# Side-chain changes in a nanobody against TFB5

The target is general transcription and DNA repair factor IIH subunit TFB5, from Solanum.

Target sequence: MVNAVKGLYLSCDIPMTQFIINMNASLPQSQKFIIHVLDNTHLFVRSDMAGMIRSAISDFRDANTYEKPA

Starting nanobody, numbered sequentially along the chain: QWQLVESGGGLVQAGGSLRLSCTASGFTISNYLLGWYRQTAGNEREWVAAITRRGRTGYADSVKGRFTISRDNAKNTVYLQMNSLKPEDTAVYYCAALGLPGPDSGNWGLYWGQGTPVTVSS

Modelled complex:
Amino acid sequence: MVNAVKGLYLSCDIPMTQFIINMNASLPQSQKFIIHVLDNTHLFVRSDMAGMIRSAISDFRDANTYEKPA
Amino acid sequence: QWQLVESGGGLVQAGGSLRLSCTASGFTISNYLLGWYRQTAGNEREWVAAITRRGRTGYADSVKGRFTISRDNAKNTVYLQMNSLKPEDTAVYYCAALGLPGPDSGNWGLYWGQGTPVTVSS
Repeated sequence: MVNAVKGLYLSCDIPMTQFIINMNASLPQSQKFIIHVLDNTHLFVRSDMAGMIRSAISDFRDANTYEKPA
Repeated sequence: QWQLVESGGGLVQAGGSLRLSCTASGFTISNYLLGWYRQTAGNEREWVAAITRRGRTGYADSVKGRFTISRDNAKNTVYLQMNSLKPEDTAVYYCAALGLPGPDSGNWGLYWGQGTPVTVSS
């Protein structure tokens, strides 16, 4: 299916969505994973990247919201 | 000279265990998300597991409870402990490193090793 792309819908807060967009923009063309930016809180991403993207989200939250005990 | 080199693959009976290792050279893994993917003939690479810089782990449903990812930043190595192996786990396993945007962001991207084959016989 040349025009069919498996994807996953992500719903994130605004800072997280911007982080994911910036991460995607930093990648070489062959590694880009965002299929469609719906708005500032909703993305459609390649399904084979979902696991690594969710891990990156978790990692970003730890770095960005350092209110939790070490 | 950036390399990820997998090892520990081989032939194992169903129900058995293997421990895969992936050692990085030319960079330190401490600033990277790490993961394992696998690929069977004729199929796309399938995500298996990931581990964050602080050690939070995630797994594909097909391997949860059987596989454990870990990292040892001092040895520059990421591991995949595979238990209760099944014939459907037969694949070439690839370690992956994901560079994230940040102050030391000169090496962003998703980087792959050469792969280590795992065969699980029934």

All structures and outcomes here are computed predictions, untested by experiment.

## Round 1: Tyrosines in place of Arg53 and Leu110

Putting tyrosine in place of both Arg53 and Leu110 leaves the nanobody a weaker predicted binder. In the starting design, Arg53 of CDR2 lies against the target's Asp59, forming a salt bridge and a backbone hydrogen bond. Leu110 of CDR3 rests on the target's Met49 and makes a backbone hydrogen bond to its Gln31. The variant cannot be placed reliably on the target, and neither change can be blamed alone. The starting design remains the current lead.

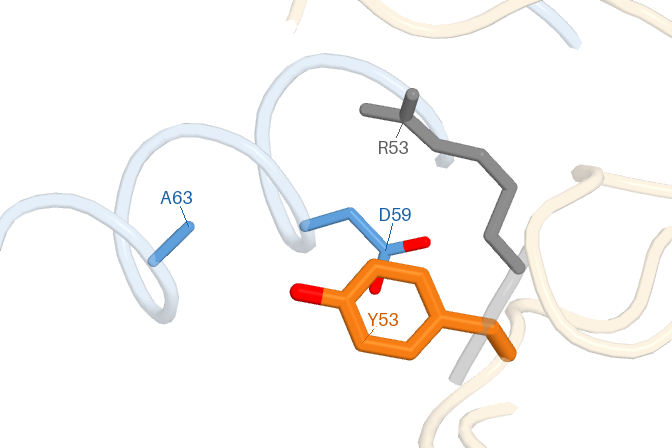
Tyrosine in place of Arg53, with the old side chain in gray, the new one in orange and the target's Asp59 and Ala63 in blue. Dashes in these pictures mark polar contacts in a single prediction; a bond that most other predictions lack is treated as absent in the text.

## Round 2: Phenylalanine in place of Arg53

With phenylalanine in place of Arg53, the modelled interface is likely worse than that of the current lead. No dependable binding arrangement emerges, and arginine stays. Like tyrosine, phenylalanine offers bulk without positive charge, which suggests that an aromatic ring cannot make up for the salt bridge to the target's Asp59.

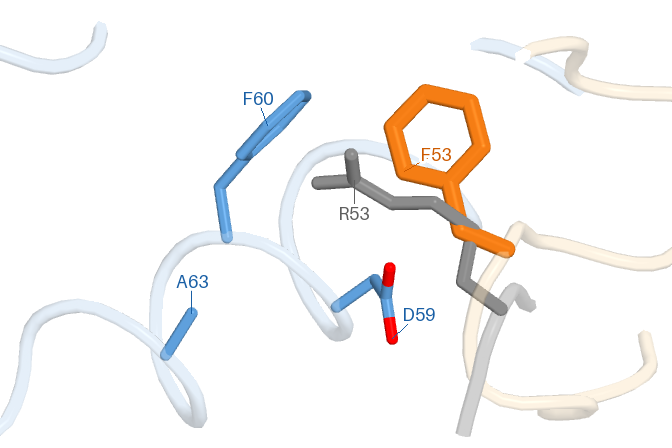
Phenylalanine in place of Arg53, with the target's Asp59, Phe60 and Ala63.

## Round 3: Asparagine in place of Gly109

Following the introduction of asparagine in place of Gly109, the complex shows essentially unchanged predicted binding. This CDR3 glycine only grazes the target's Leu27 and Gln31, and asparagine finds no lasting partner. On either side of it, Trp108 gains contact with the target's Phe19 and Leu110 with the target's Gln31, to no evident benefit. The change is not kept.

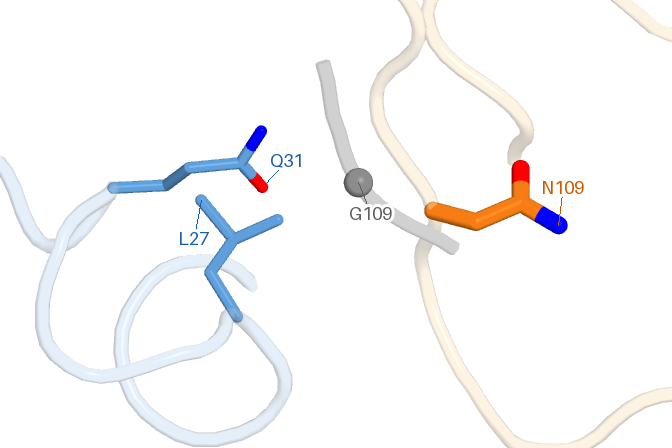
Asparagine in place of Gly109, with the target's Leu27 and Gln31.

## Round 4: Aspartate in place of Gly58

The form with aspartate in place of Gly58 is expected to grip the target about as tightly as the current lead. The CDR2 glycine has no persistent contact, whereas aspartate forms a salt bridge with the target's Arg54. Elsewhere, the binder's Trp108 meets the target's Asn22, while its Thr52 loses contact with the target's Ser55. The new ion pair may only repay the cost of drawing its charges out of water. Glycine stays.

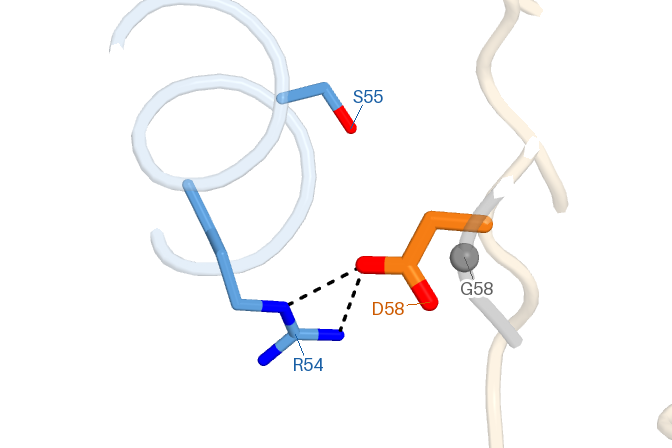
Aspartate in place of Gly58, with the target's Arg54 and Ser55.

## Round 5: Alanine in place of Leu98

The thing to know about alanine in place of Leu98 is that it weakens the predicted interaction. This CDR3 leucine sits against Met23 on a target helix, a pairing of two hydrophobic side chains. Alanine's lone methyl group probably cannot span the gap. The variant has no well-defined position on the target and is set aside.

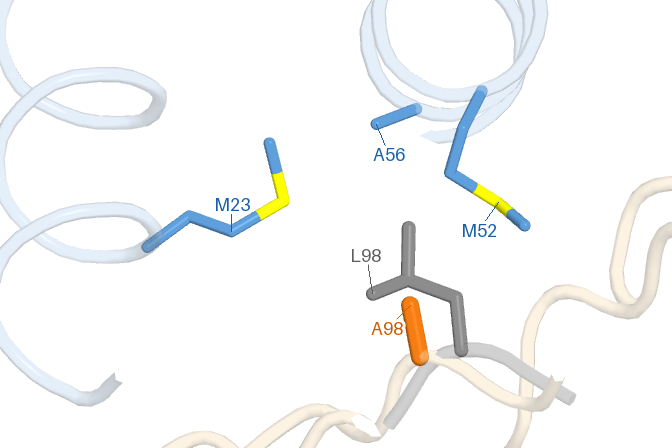
Alanine in place of Leu98, with the target's Met23, Met52 and Ala56.

## Round 6: Isoleucine in place of Leu98

Isoleucine in place of Leu98 makes for a weaker predicted binder. How it would sit on the target is uncertain, and leucine is retained. Isoleucine matches leucine in size and is similarly hydrophobic, but it branches one carbon nearer the backbone. The fit against the target's Met23, or the conformation of the loop, therefore seems to depend on side-chain shape.

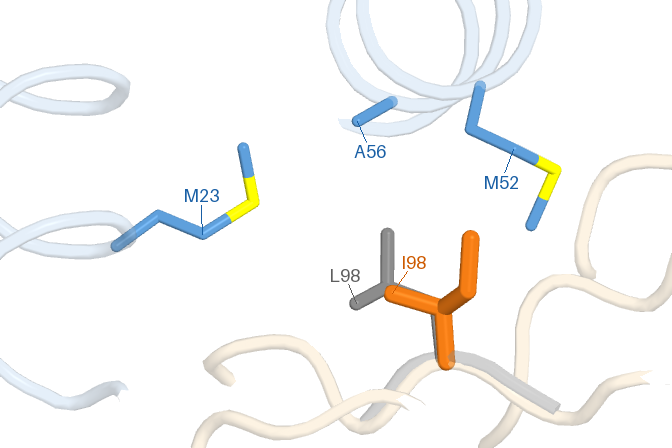
Isoleucine in place of Leu98, laid onto the earlier design's pose, with the target's Met23, Met52 and Ala56.

## Round 7: Asparagine in place of Leu110

With asparagine in place of Leu110, the computed interface is likely poorer than the current lead's. The complex has no trustworthy geometry, and the change is dropped. Asparagine could in principle preserve the backbone hydrogen bond to the target's Gln31, so the likelier problem is a polar amide where leucine covers the target's nonpolar Met49.

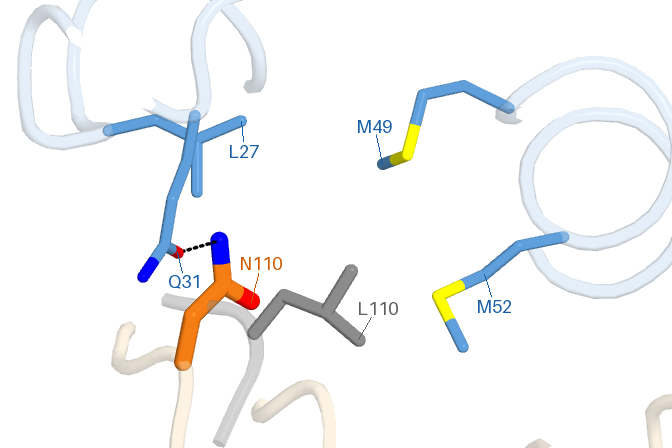
Asparagine in place of Leu110, with the target's Leu27, Gln31, Met49 and Met52.

## Round 8: Tyrosine in place of Arg53, valine in place of Leu98

Once tyrosine stands in place of Arg53 and valine in place of Leu98, the complex shows impaired predicted binding. Tyrosine removes the charge that pairs with the target's Asp59, and valine offers the target's Met23 a shorter side chain, branched like isoleucine. Either could be responsible, and the variant's placement is too uncertain to show new contacts. Neither change is kept.

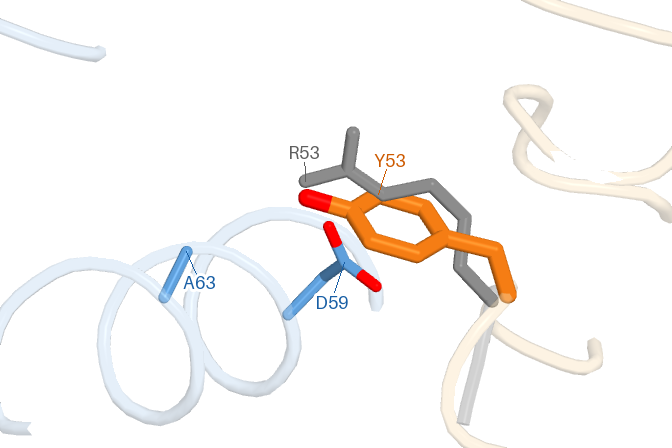
Tyrosine in place of Arg53, laid onto the earlier design's pose, with the target's Asp59 and Ala63.

## Round 9: Valine in place of Leu33, serine in place of Thr52

The form with valine in place of Leu33 and serine in place of Thr52 is predicted to grip the target more tightly. In CDR1, Leu33 touches the target's Ala56 and Asp59, whereas valine lies against Met52, Ser55 and Ala56, a less charged setting for a hydrocarbon. In CDR2, Thr52 merely rests against the target's Ser55 and Asp59. Serine keeps the Ser55 contact, adds a backbone hydrogen bond to it, and hydrogen-bonds to Asp59.

The binder's Arg54 also gains a backbone hydrogen bond to the target's Asp59, and its Glu44 no longer sits near the like charge of the target's Asp48. The smaller residues plausibly let the loops settle better against the helix, though this round cannot divide the credit. The variant becomes the current lead.

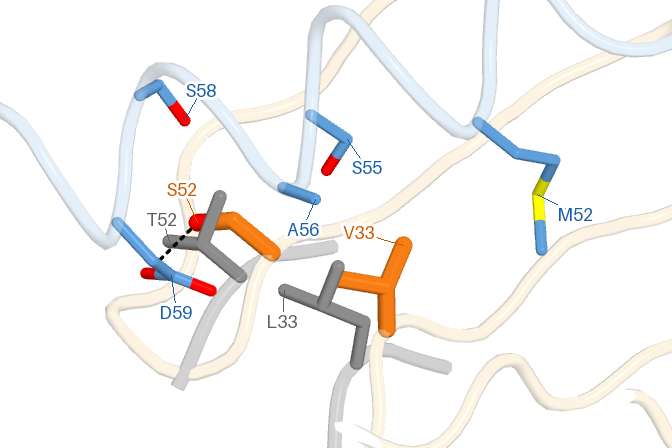
Valine in place of Leu33 and serine in place of Thr52, with the target's Met52, Ser55, Ala56, Ser58 and Asp59.

## Round 10: Threonine in place of Asn107

The main point about threonine in place of Asn107 is that it leaves the predicted interaction much as it is. Neither residue engages the target steadily from this CDR3 position. The binder's Leu98 and Leu110 lose their packing against the target's Met23 and Gln31, respectively, but the outcome does not reflect those losses. Asparagine stays.

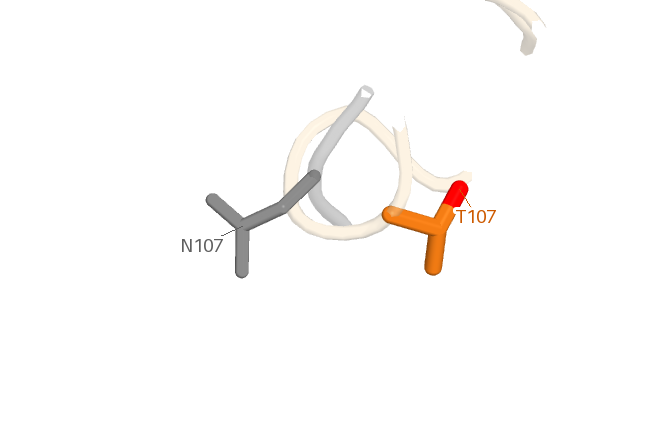
Threonine in place of Asn107, with no target residue near enough to be drawn.

## Round 11: Glutamine in place of Ala50

Glutamine in place of Ala50 leaves a binder that is expected to be weaker. Both residues touch the target's Met52, but their CDR2 neighbors fare differently. Ser52 loses its packing and backbone hydrogen bond with the target's Ser55, and Arg53 loses its salt bridge to the target's Asp59. The longer side chain may nudge the loop off the helix. New contacts from Trp108 and Leu110 to the target's Phe19 and Leu27 apparently do not compensate, and alanine is retained.

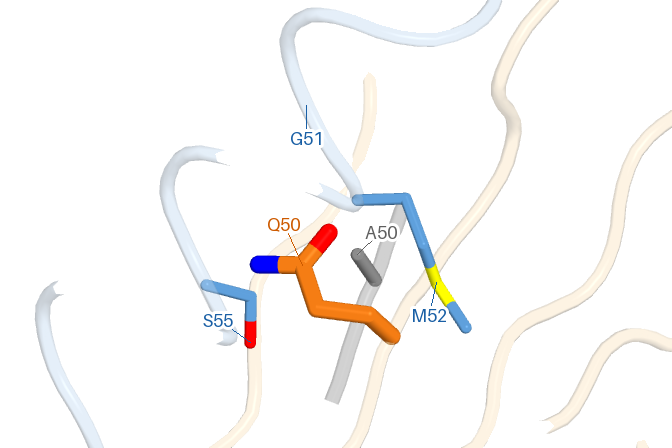
Glutamine in place of Ala50, with the target's Gly51, Met52 and Ser55.

## Round 12: Threonine in place of Leu98

For threonine in place of Leu98, the predicted interface likely falls short of the current lead's. Leucine here reaches both Met23 and Met52 of the target, while the threonine variant finds no convincing fit and is discarded. Threonine is shorter, polar and branched near the backbone. Together with alanine, isoleucine and valine, it suggests that this site needs both the reach and the shape of leucine.

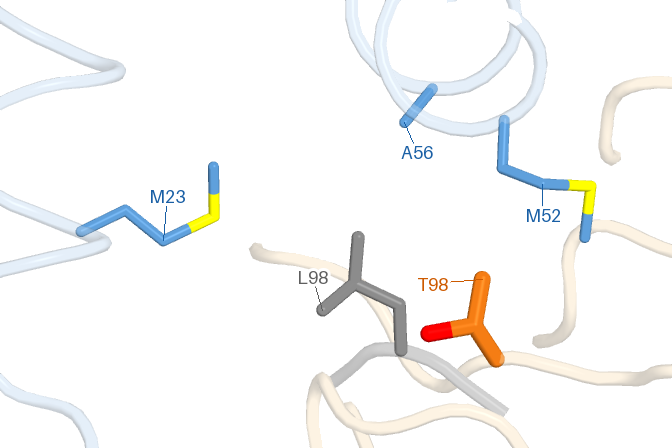
Threonine in place of Leu98, with the target's Met23, Met52 and Ala56.

## Round 13: Threonine in place of Ser52

Following the return of threonine in place of Ser52, the complex shows poorer computed binding. Its geometry becomes uncertain, so serine stays. Threonine's extra methyl group may hinder the hydrogen bonds that serine makes to the target's Ser55 and Asp59. Since the starting design docks with threonine alongside Leu33, the effect seems to depend on context. Val33 alone does not deliver the gain of round 9, and serine without Val33 is untested.

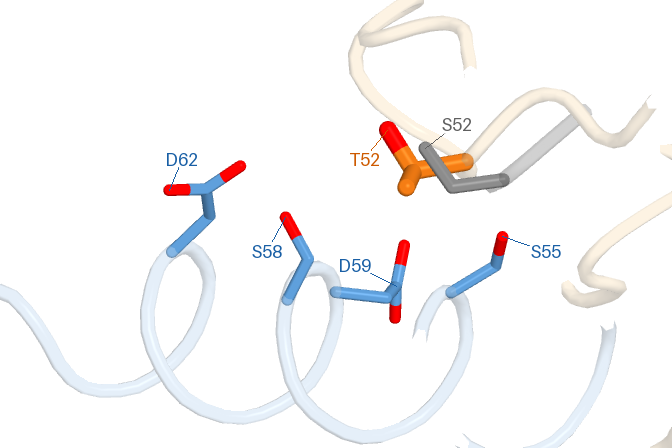
Threonine in place of Ser52, with the target's Ser55, Ser58, Asp59 and Asp62.

## Round 14: Asparagine in place of Ile51

The form with asparagine in place of Ile51 is modelled as holding the target about as tightly as the current lead. Either residue only brushes the target's Ser55, which may explain why polarity matters little at this CDR2 position. The binder's Leu110 loses its packing against the target's Gln31 without apparent cost. The change is not carried forward.

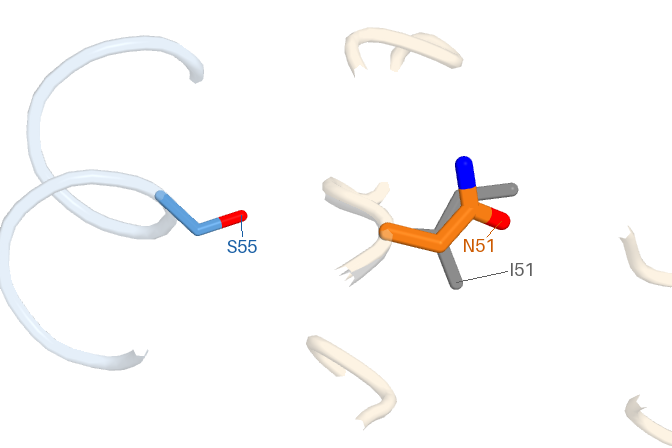
Asparagine in place of Ile51, with the target's Ser55.

## Round 15: Isoleucine in place of Gly99, tyrosine in place of Leu110

What matters about isoleucine in place of Gly99 with tyrosine in place of Leu110 is that the pair weakens the predicted interaction. In the current lead, Gly99 skims the target's Met23, and Leu110 lies against the target's Gln31 and Met49. Both changes add bulk to CDR3 and could crowd it, but the variant yields no reliable structure of the complex, and neither is tested alone. Both are dropped.

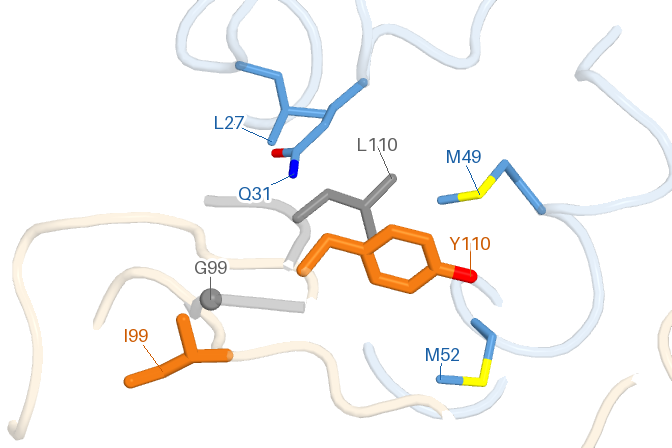
Tyrosine in place of Leu110 and isoleucine in place of Gly99, with the target's Leu27, Gln31, Met49 and Met52.

## Round 16: Lysine in place of Gly109

Lysine in place of Gly109 leaves the nanobody a far stronger predicted binder. Like glycine, lysine makes only glancing contact with the target's Leu27, so its own contacts do not explain the gain. The adjacent Trp108 trades packing against the target's Ser26 for a backbone hydrogen bond to it, and meets the target's Phe19 as the binder's Pro101 leaves it.

Lysine may favor a different CDR3 conformation. Replacing glycine or reaching Phe19 is probably not enough, since asparagine does both in round 3 without benefit, albeit in an earlier design. The change is kept.

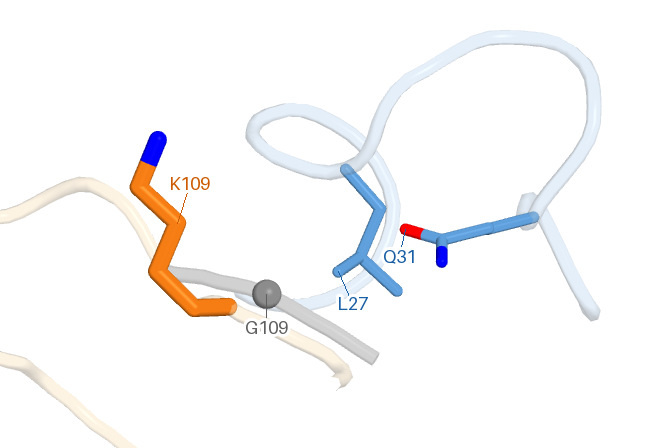
Lysine in place of Gly109, with the target's Leu27 and Gln31.

## Valine, serine and lysine together: what the target favors

The best design overall has valine in place of Leu33, serine in place of Thr52 and lysine in place of Gly109. Its predicted binding is far better than that of the starting design, although the interface is modelled with only moderate confidence.

Final sequence: QWQLVESGGGLVQAGGSLRLSCTASGFTISNYVLGWYRQTAGNEREWVAAISRRGRTGYADSVKGRFTISRDNAKNTVYLQMNSLKPEDTAVYYCAALGLPGPDSGNWKLYWGQGTPVTVSS

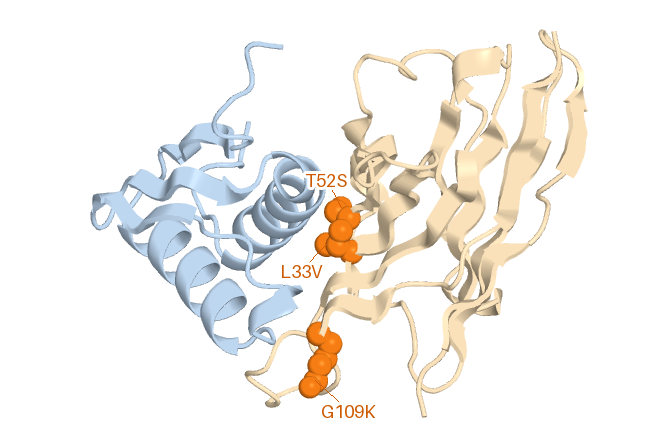
The whole final complex, with the target in pale blue, the binder in pale orange, and the binder's Val33, Ser52 and Lys109 as orange spheres.

The predictions favor positive charge and hydrogen bonding opposite the target's acidic helix. The binder's Arg53 pairs with the target's Asp59, its Arg54 and Arg56 pair with the target's Asp62, and its small Ser52 hydrogen-bonds to the target's Ser55 and Asp59.

Over the target's methionine-rich surface, they favor closely fitted hydrophobic side chains: the binder's Leu98 on Met23 and Met52, Leu110 on Met49, Trp108 on Phe19 and Met23, and Val33, accompanied by Ser52, on Met52 and Ala56. The framework's Tyr37 and Trp47 cover the target's Asp48, Gly51 and Met52. Lysine is preferred at binder position 109, probably for an indirect effect on the loop.

In the binder, the predictions argue against an aromatic ring at 53, shorter or differently branched residues at 98, polar amides at 50 or 110, and threonine at 52 alongside Val33.